Student: The target is a DUF3617 family protein from Sphingomonas, and its site consists mostly of strands, with a few loop residues.

Here is the target: MRSMVWAPALAGLVVLASCGSEPAPPPKDEAPETLAPGLYELTSEVTAVSSTDNSTPATSLKQGDKSTVRACVSKDGPASELFAETPADKCEVKNSYVRYGRISAQMSCKREGLSGDVMPAMMGSFRADSFEGEITTLTYLTKDGDYRMNRKISAKRVGDCPA

And the starting nanobody: QVQLVESGGGLVQAGGSLRLSCAASGFISDRNDSAWYRQAPGKQRELVAAIIFLGFPYYADFVKGRFTISRGNAKNTVYLQMNSLSVEDTAVYYCATYVEDPSGIVRRYWGQGTQVTVSS

In silico complex, binder last:
């Protein structure tokens, strides 16, 4: 009975291990895989900027520009300030997902002087106290200046957030 | 040269549903971003919904969960399912697609528009 479990069966996949049995015991009741709350320092680099309407992009950022920002991650996810293109943008998170090592957030931002919305979408991966990924931004302006921008980002927890 | 053709518009009573389709031809890449806009008489064109490649859909606040943007099985088709329509949804609906051309420039292309009219 017990030896059958390991024996001949259809070997390829199971070396004792994929021996369906083994060692893949179900994980113990571990805390859900989540990003630790706290103060994060995010660095970013603009990797691409291009007009989508044959105009000058309505941003002062250009490929190669780098920035650093600090903002909080709560139990509900990262603060929108982590992903905003500029500190002056007023952003609202429309969707987010932070579970099982995957992180994403879609935002809608208002920028003074623009005739429409700036829409960053972040996708990436995380570990307990860090995350990395890419932000793709499209704008939806009613006047000239529409652009697409990509930013590569990484973030690491650097402390606690004030209560 | 990308051409977009919207279809599925028409007259519908308030509370009804319509599904808009946007079919594209002449695509250079299988990666693109798409959006639906609308323009009511006397108003500026406004974003309704957007979907980026590999990203979540976005919806304008006035959509309030009534509309769904999606891609068809064919990569060159985008849909807008519109439910619980009201008179305020009456507009010409335009699809837009953002395509990288052979020179590496991302350009936005518009469709001709399809009329949606919601009667009370």

Tutor: Every structure and binding effect we discuss is computed, not measured. Numbering is sequential along each chain, with no antibody scheme. Each step mutates the nanobody that is the running best, which changes only when predicted affinity rises.

Student: What does Y58->K do in CDR2? The tyrosine lies against target K94, S108 and M119.

Tutor: Predicted affinity is about the same, so Y58 stays. Lysine keeps M119, hydrogen-bonds to S108 and forms a salt bridge with target D117, perhaps just offsetting the lost ring packing.

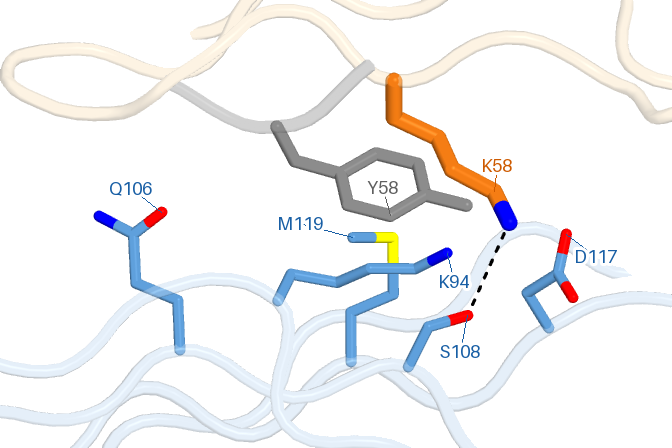
Y58->K, with the old side chain gray, the new one orange, and target residues including K94, S108, D117 and M119 blue. The close-ups each come from a single predicted structure, whose polar contacts are dashed; only those that persist from model to model count as bonds in the text.

Student: What about A35->V, L54->M, G55->T and Y58->Q? A35 grazes target Y140, L54 grazes target M123, and G55 has no stable partner.

Tutor: Predicted affinity is lower. The complex cannot be modelled reliably, so no contacts explain why.

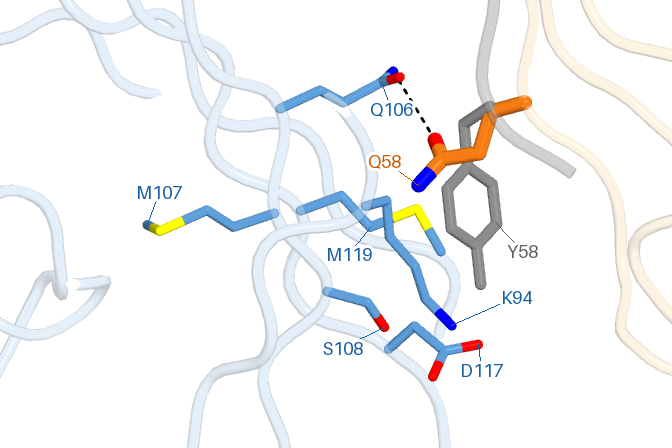
Y58->Q, with target K94, S108, D117 and M119.

Student: A50 in CDR2 rests on target Y140. How does A50->D fare?

Tutor: It gives lower predicted affinity and no dependable pose. Burying a carboxylate against an aromatic ring probably costs too much hydration.

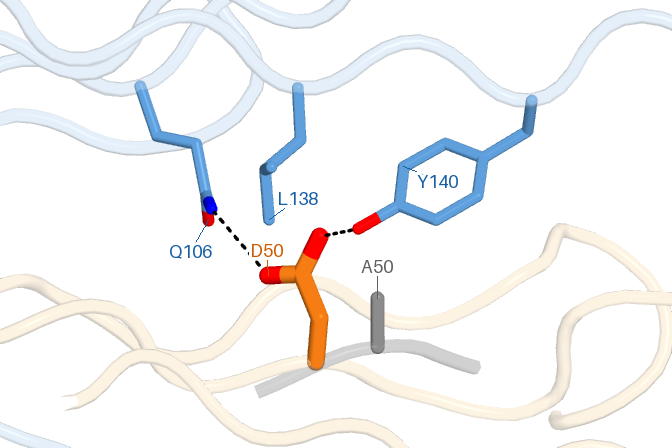
A50->D, with target Q106, L138 and Y140.

Student: Take L54->F, F56->N, Y58->D and R108->W. F56 contacts target N95 and Q106, while R108 in CDR3 meets target T52 and pairs with D146.

Tutor: Predicted affinity is much lower, and the placement is uncertain. Losing two contacting rings and a salt bridge may contribute, but no mutation is isolated.

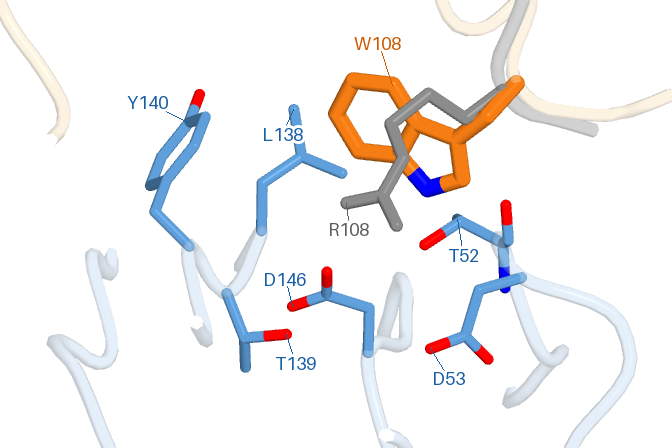
R108->W, with the variant overlaid on the earlier pose near target T52 and D146.

Student: And D33->I, A50->F, Y58->Q and V106->E? D33 in CDR1 touches target L138, and V106 in CDR3 touches target R148.

Tutor: This set has far lower predicted affinity, again without a trustworthy pose. Phenylalanine might crowd target Y140, though any of the four could be responsible.

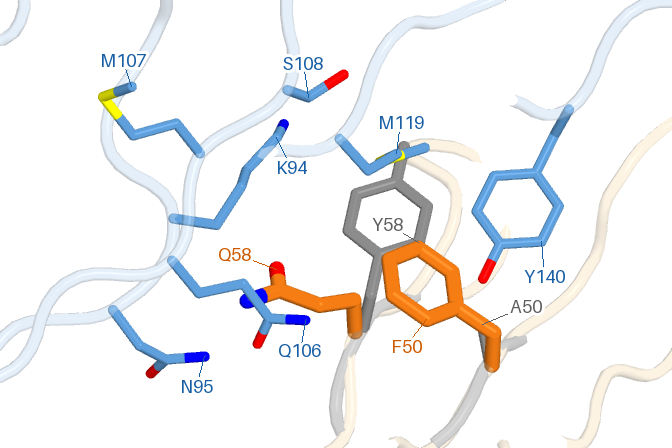
Y58->Q and A50->F, overlaid on the earlier pose near target K94, M119 and Y140.

Student: L54 in CDR2 only brushes target M123. What happens with L54->W?

Tutor: Predicted affinity is higher, making this the running best. The binder shifts, and tryptophan covers target A121, M122 and M123. Its broad ring probably buries more of this nonpolar stretch of strand.

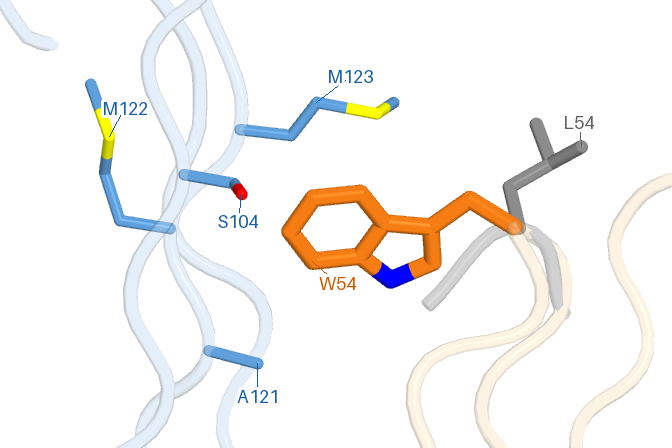
L54->W, with target A121, M122 and M123.

Student: And F56->W nearby, where phenylalanine lies on target N95 and Q106?

Tutor: Predicted affinity is much higher, and W56 joins W54 in the running best. In a shifted pose, it spans target N95, S96, Y97, S104, A105 and Q106. Binder V106 gains target T52, while W54 loses M122. The larger ring likely suits this surface because it lies across neighboring strands.

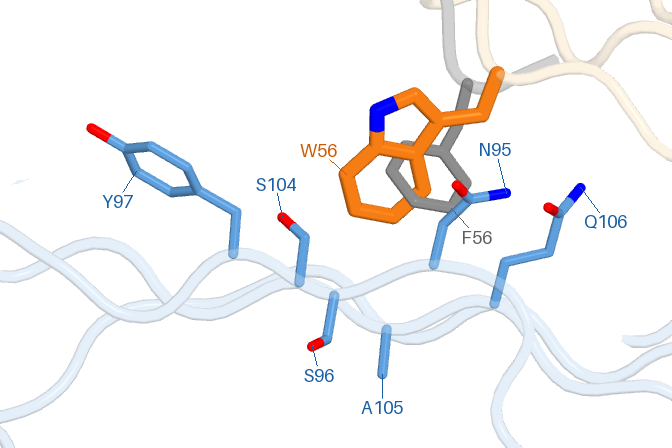
F56->W, with target N95, S96, Y97, S104, A105 and Q106.

Student: What of D33->I, I52->H, G104->M and V106->E? D33 touches target L138, I52 skims Q106 and A121, V106 meets T52 and R148, and G104 has no regular contact.

Tutor: Together they lower predicted affinity. I33 adds target R148 and H52 meets A121 and T136, but E106 loses the valine's packing and M104 finds no partner. The pose moves and W56 leaves target N95, S96 and Y97, which may outweigh the gains.

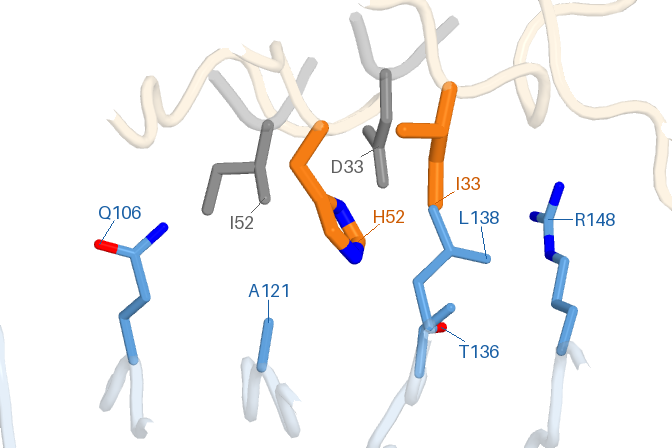
D33->I and I52->H, with target A121, T136, L138 and R148.

Student: W54 now sits on target A121 and M123. What does W54->L do?

Tutor: Predicted affinity is lower, so W54 stays. Leucine retains only M123, and binder W56 loses target Y97. That again suggests wider coverage helps here.

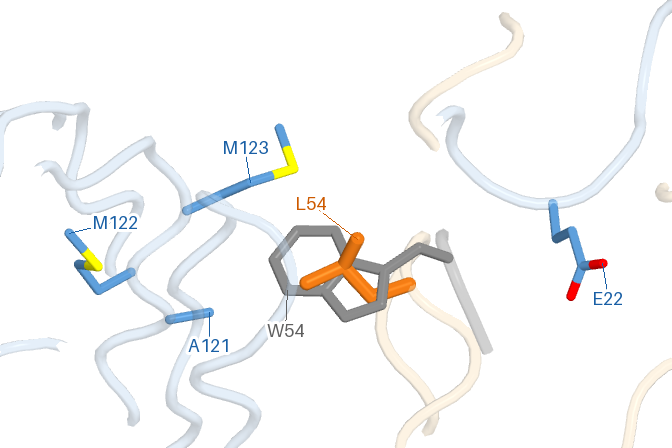
W54->L, with target A121, M122 and M123.

Student: How about R108->N, where arginine forms a salt bridge with target D146?

Tutor: The result is much lower predicted affinity. Asparagine merely grazes target S51 and T52, and as the pose shifts, binder W54 and V106 each lose some packing. A short, neutral side chain probably cannot replace the charge pair with this loop.

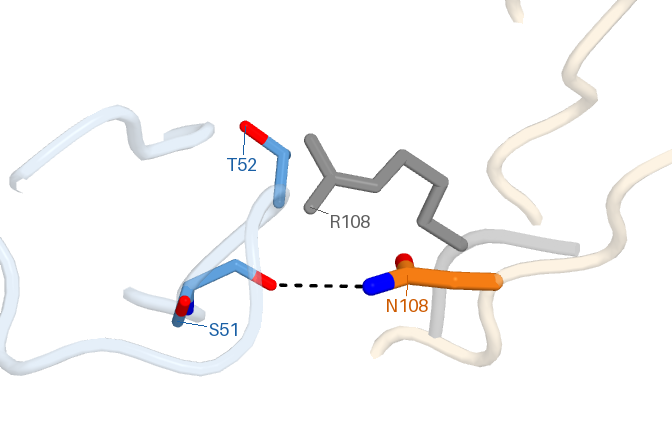
R108->N, with the old binder overlaid on the new pose near target S51 and T52.

Student: Consider I52->N, W54->L, Y58->K and V106->A. I52 skims target Q106 and A121, W54 covers A121 and M123, and V106 meets T52 and R148. Y58 touches target K94 and M119 and hydrogen-bonds to S108 and D117.

Tutor: Predicted affinity is higher, and all four enter the running best. N52 hydrogen-bonds to target Q106, K58 pairs with D117 and lies along M119 and Y140, and A106 makes a backbone hydrogen bond to S50. With the pose shifted, binder R31 engages target E134, T136 and R148.

These polar contacts may compensate for L54 reaching only M123. No single mutation earns the credit: alone, W54->L lowers predicted affinity, and Y58->K leaves that of the start about level.

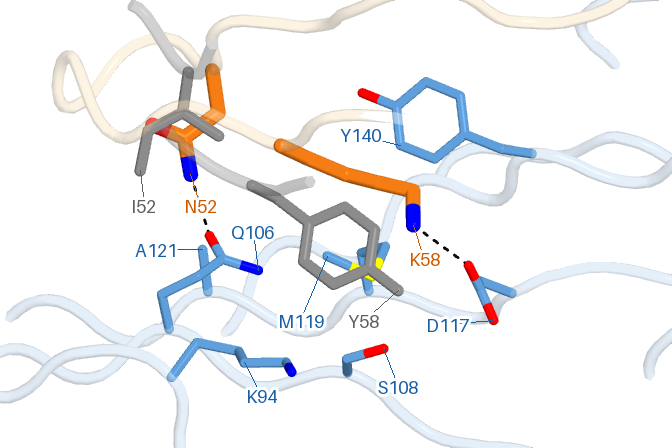
Y58->K and I52->N, with target Q106, D117, M119 and Y140.

Student: G104 in CDR3 lightly touches target A48, S50 and N150. What follows from G104->E?

Tutor: Much lower predicted affinity. Glutamate finds no lasting partner, binder A106 loses target S50 and R148, and binder Y98 trades L138 for R148. Glycine's small size or backbone freedom may let this loop settle against the target.

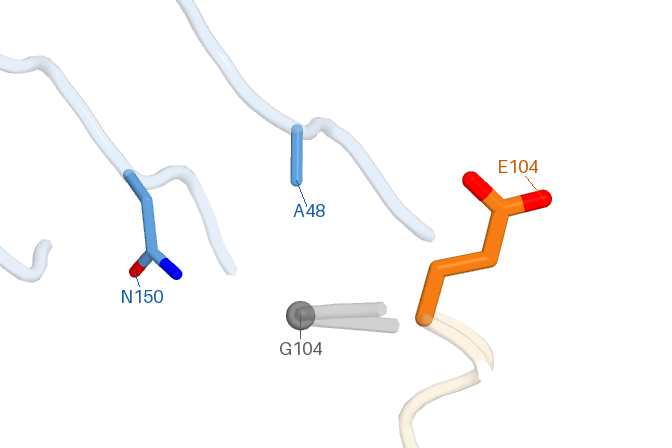
G104->E, with target A48 and N150.

Student: What about N52->L, L54->R, Y98->M and A106->N? N52 bonds to target Q106, L54 touches M123, Y98 rests on T52 and L138, and A106 meets S50 and R148.

Tutor: Predicted affinity comes out far lower. All four still make contact, with N106 bonding to target R148, but leucine cannot keep the Q106 hydrogen bond. The pose moves, and binder R31 loses E134 and T136. Those polar losses are a plausible cause.

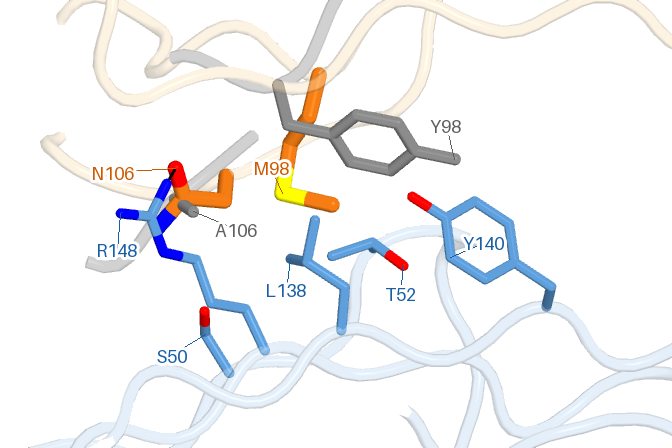
A106->N and Y98->M, with target S50, T52, L138 and R148.

Student: And G104->V, at that glycine beside target A48, S50 and N150?

Tutor: Predicted affinity is much lower here too. Valine makes no consistent contact, binder A106 loses its bond to target S50, and binder R31 loses E134. Since acidic and nonpolar replacements both suffer, size or backbone shape seems likelier than charge as the reason.

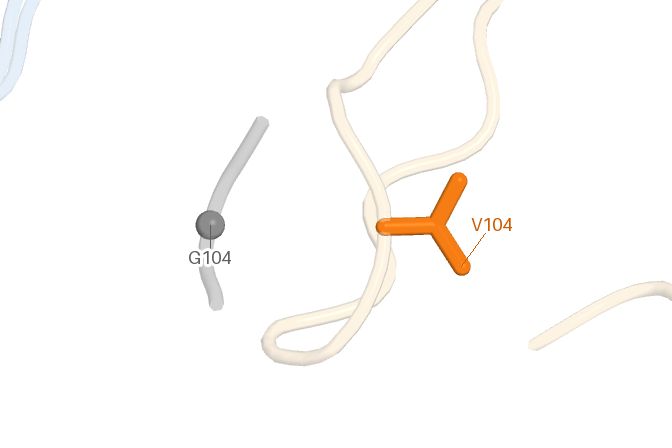
G104->V, with the old binder overlaid on the new pose.

Student: Suppose R31->L, F53->Y, L54->G and E100->D come together. R31 in CDR1 engages target E134, T136 and R148, F53 touches T136, L54 touches M123, and E100 pairs with R148.

Tutor: They leave predicted affinity far lower. D100 keeps the salt bridge and Y53 moves onto target M123, but L31 and G54 lose contact, and binder D33 no longer pairs with R148. Losing the arginine's network probably matters, though its share is unclear.

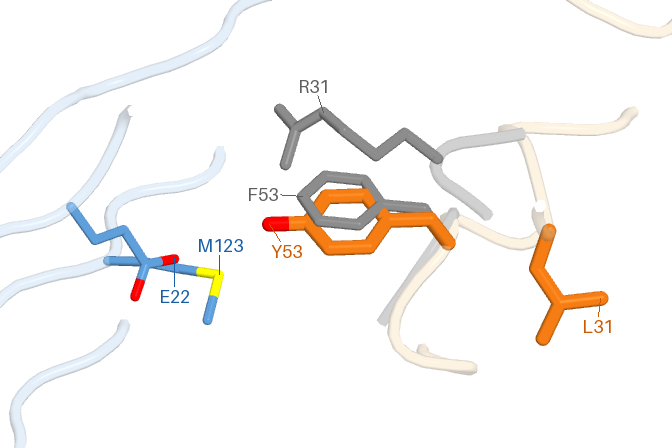
R31->L and F53->Y, with the old binder overlaid on the new pose near target E22 and M123.

Student: What of R31->I with D33->G, A50->L and R108->K? D33 contacts target L138 and R148, A50 contacts Y140, and R108 holds T52 and D146.

Tutor: Predicted affinity is lower. K108 preserves the D146 salt bridge and L50 reaches target M119 as well as Y140, but I31 has no partner and G33 hardly reaches the surface. The missing CDR1 charge pairs may be the cost.

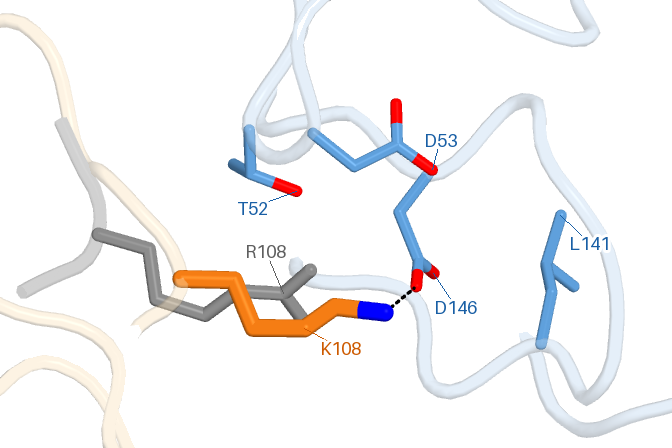
R108->K, with target T52, D53, L141 and D146.

Student: And N52->V, L54->Y, I105->Q and A106->L? I105 brushes target A48, V49 and S50, while the others contact Q106, M123, S50 and R148 as before.

Tutor: This variant has much lower predicted affinity. Y54 keeps target M123 and L106 meets T52 and R148, but Q105 has no stable contact. The hydrogen bonds from binder positions 52 and 106 disappear, as does R31's network in the shifted pose. The new packing apparently cannot make up for them.

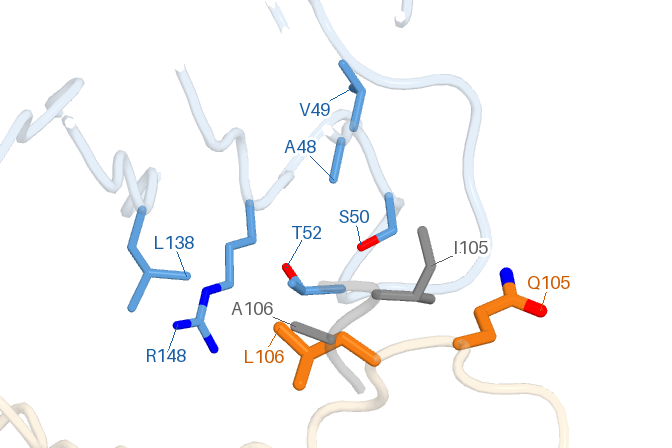
A106->L and I105->Q, with target A48, V49, S50, T52 and R148.

Student: Which design is best overall?

Tutor: The one carrying I52->N, F56->W, Y58->K and V106->A, with much higher predicted affinity than the start and a confidently modelled interface.

Its sequence is: QVQLVESGGGLVQAGGSLRLSCAASGFISDRNDSAWYRQAPGKQRELVAAINFLGWPKYADFVKGRFTISRGNAKNTVYLQMNSLSVEDTAVYYCATYVEDPSGIARRYWGQGTQVTVSS

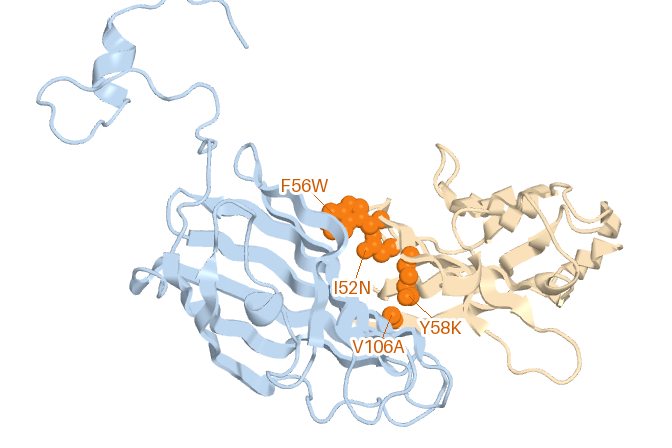
The whole final complex, with the target pale blue, the binder pale orange and side chains that differ from the start as orange spheres.

Student: So what does this target want from a binder?

Tutor: The predictions most clearly favor tryptophan at binder position 56 against target N95 and Q106, a long positive side chain at 108 facing D146, and glycine at 104. Tryptophan at 54 beats leucine in isolated comparisons, although the best design has leucine and is untested with tryptophan.

With less certainty, since the evidence comes from combined mutations, they favor matched polar partners: binder R31 with target E134, N52 with Q106, K58 with D117, and D33 with R148. A small binder A106 beside target S50 fits this arrangement, while binder L47, A50 and Y98 cover target Y140 and L138.

They disfavor aspartate at 50, glutamate or valine at 104, asparagine at 108, and combinations that trade the polar contacts at 31 and 52 for nonpolar bulk.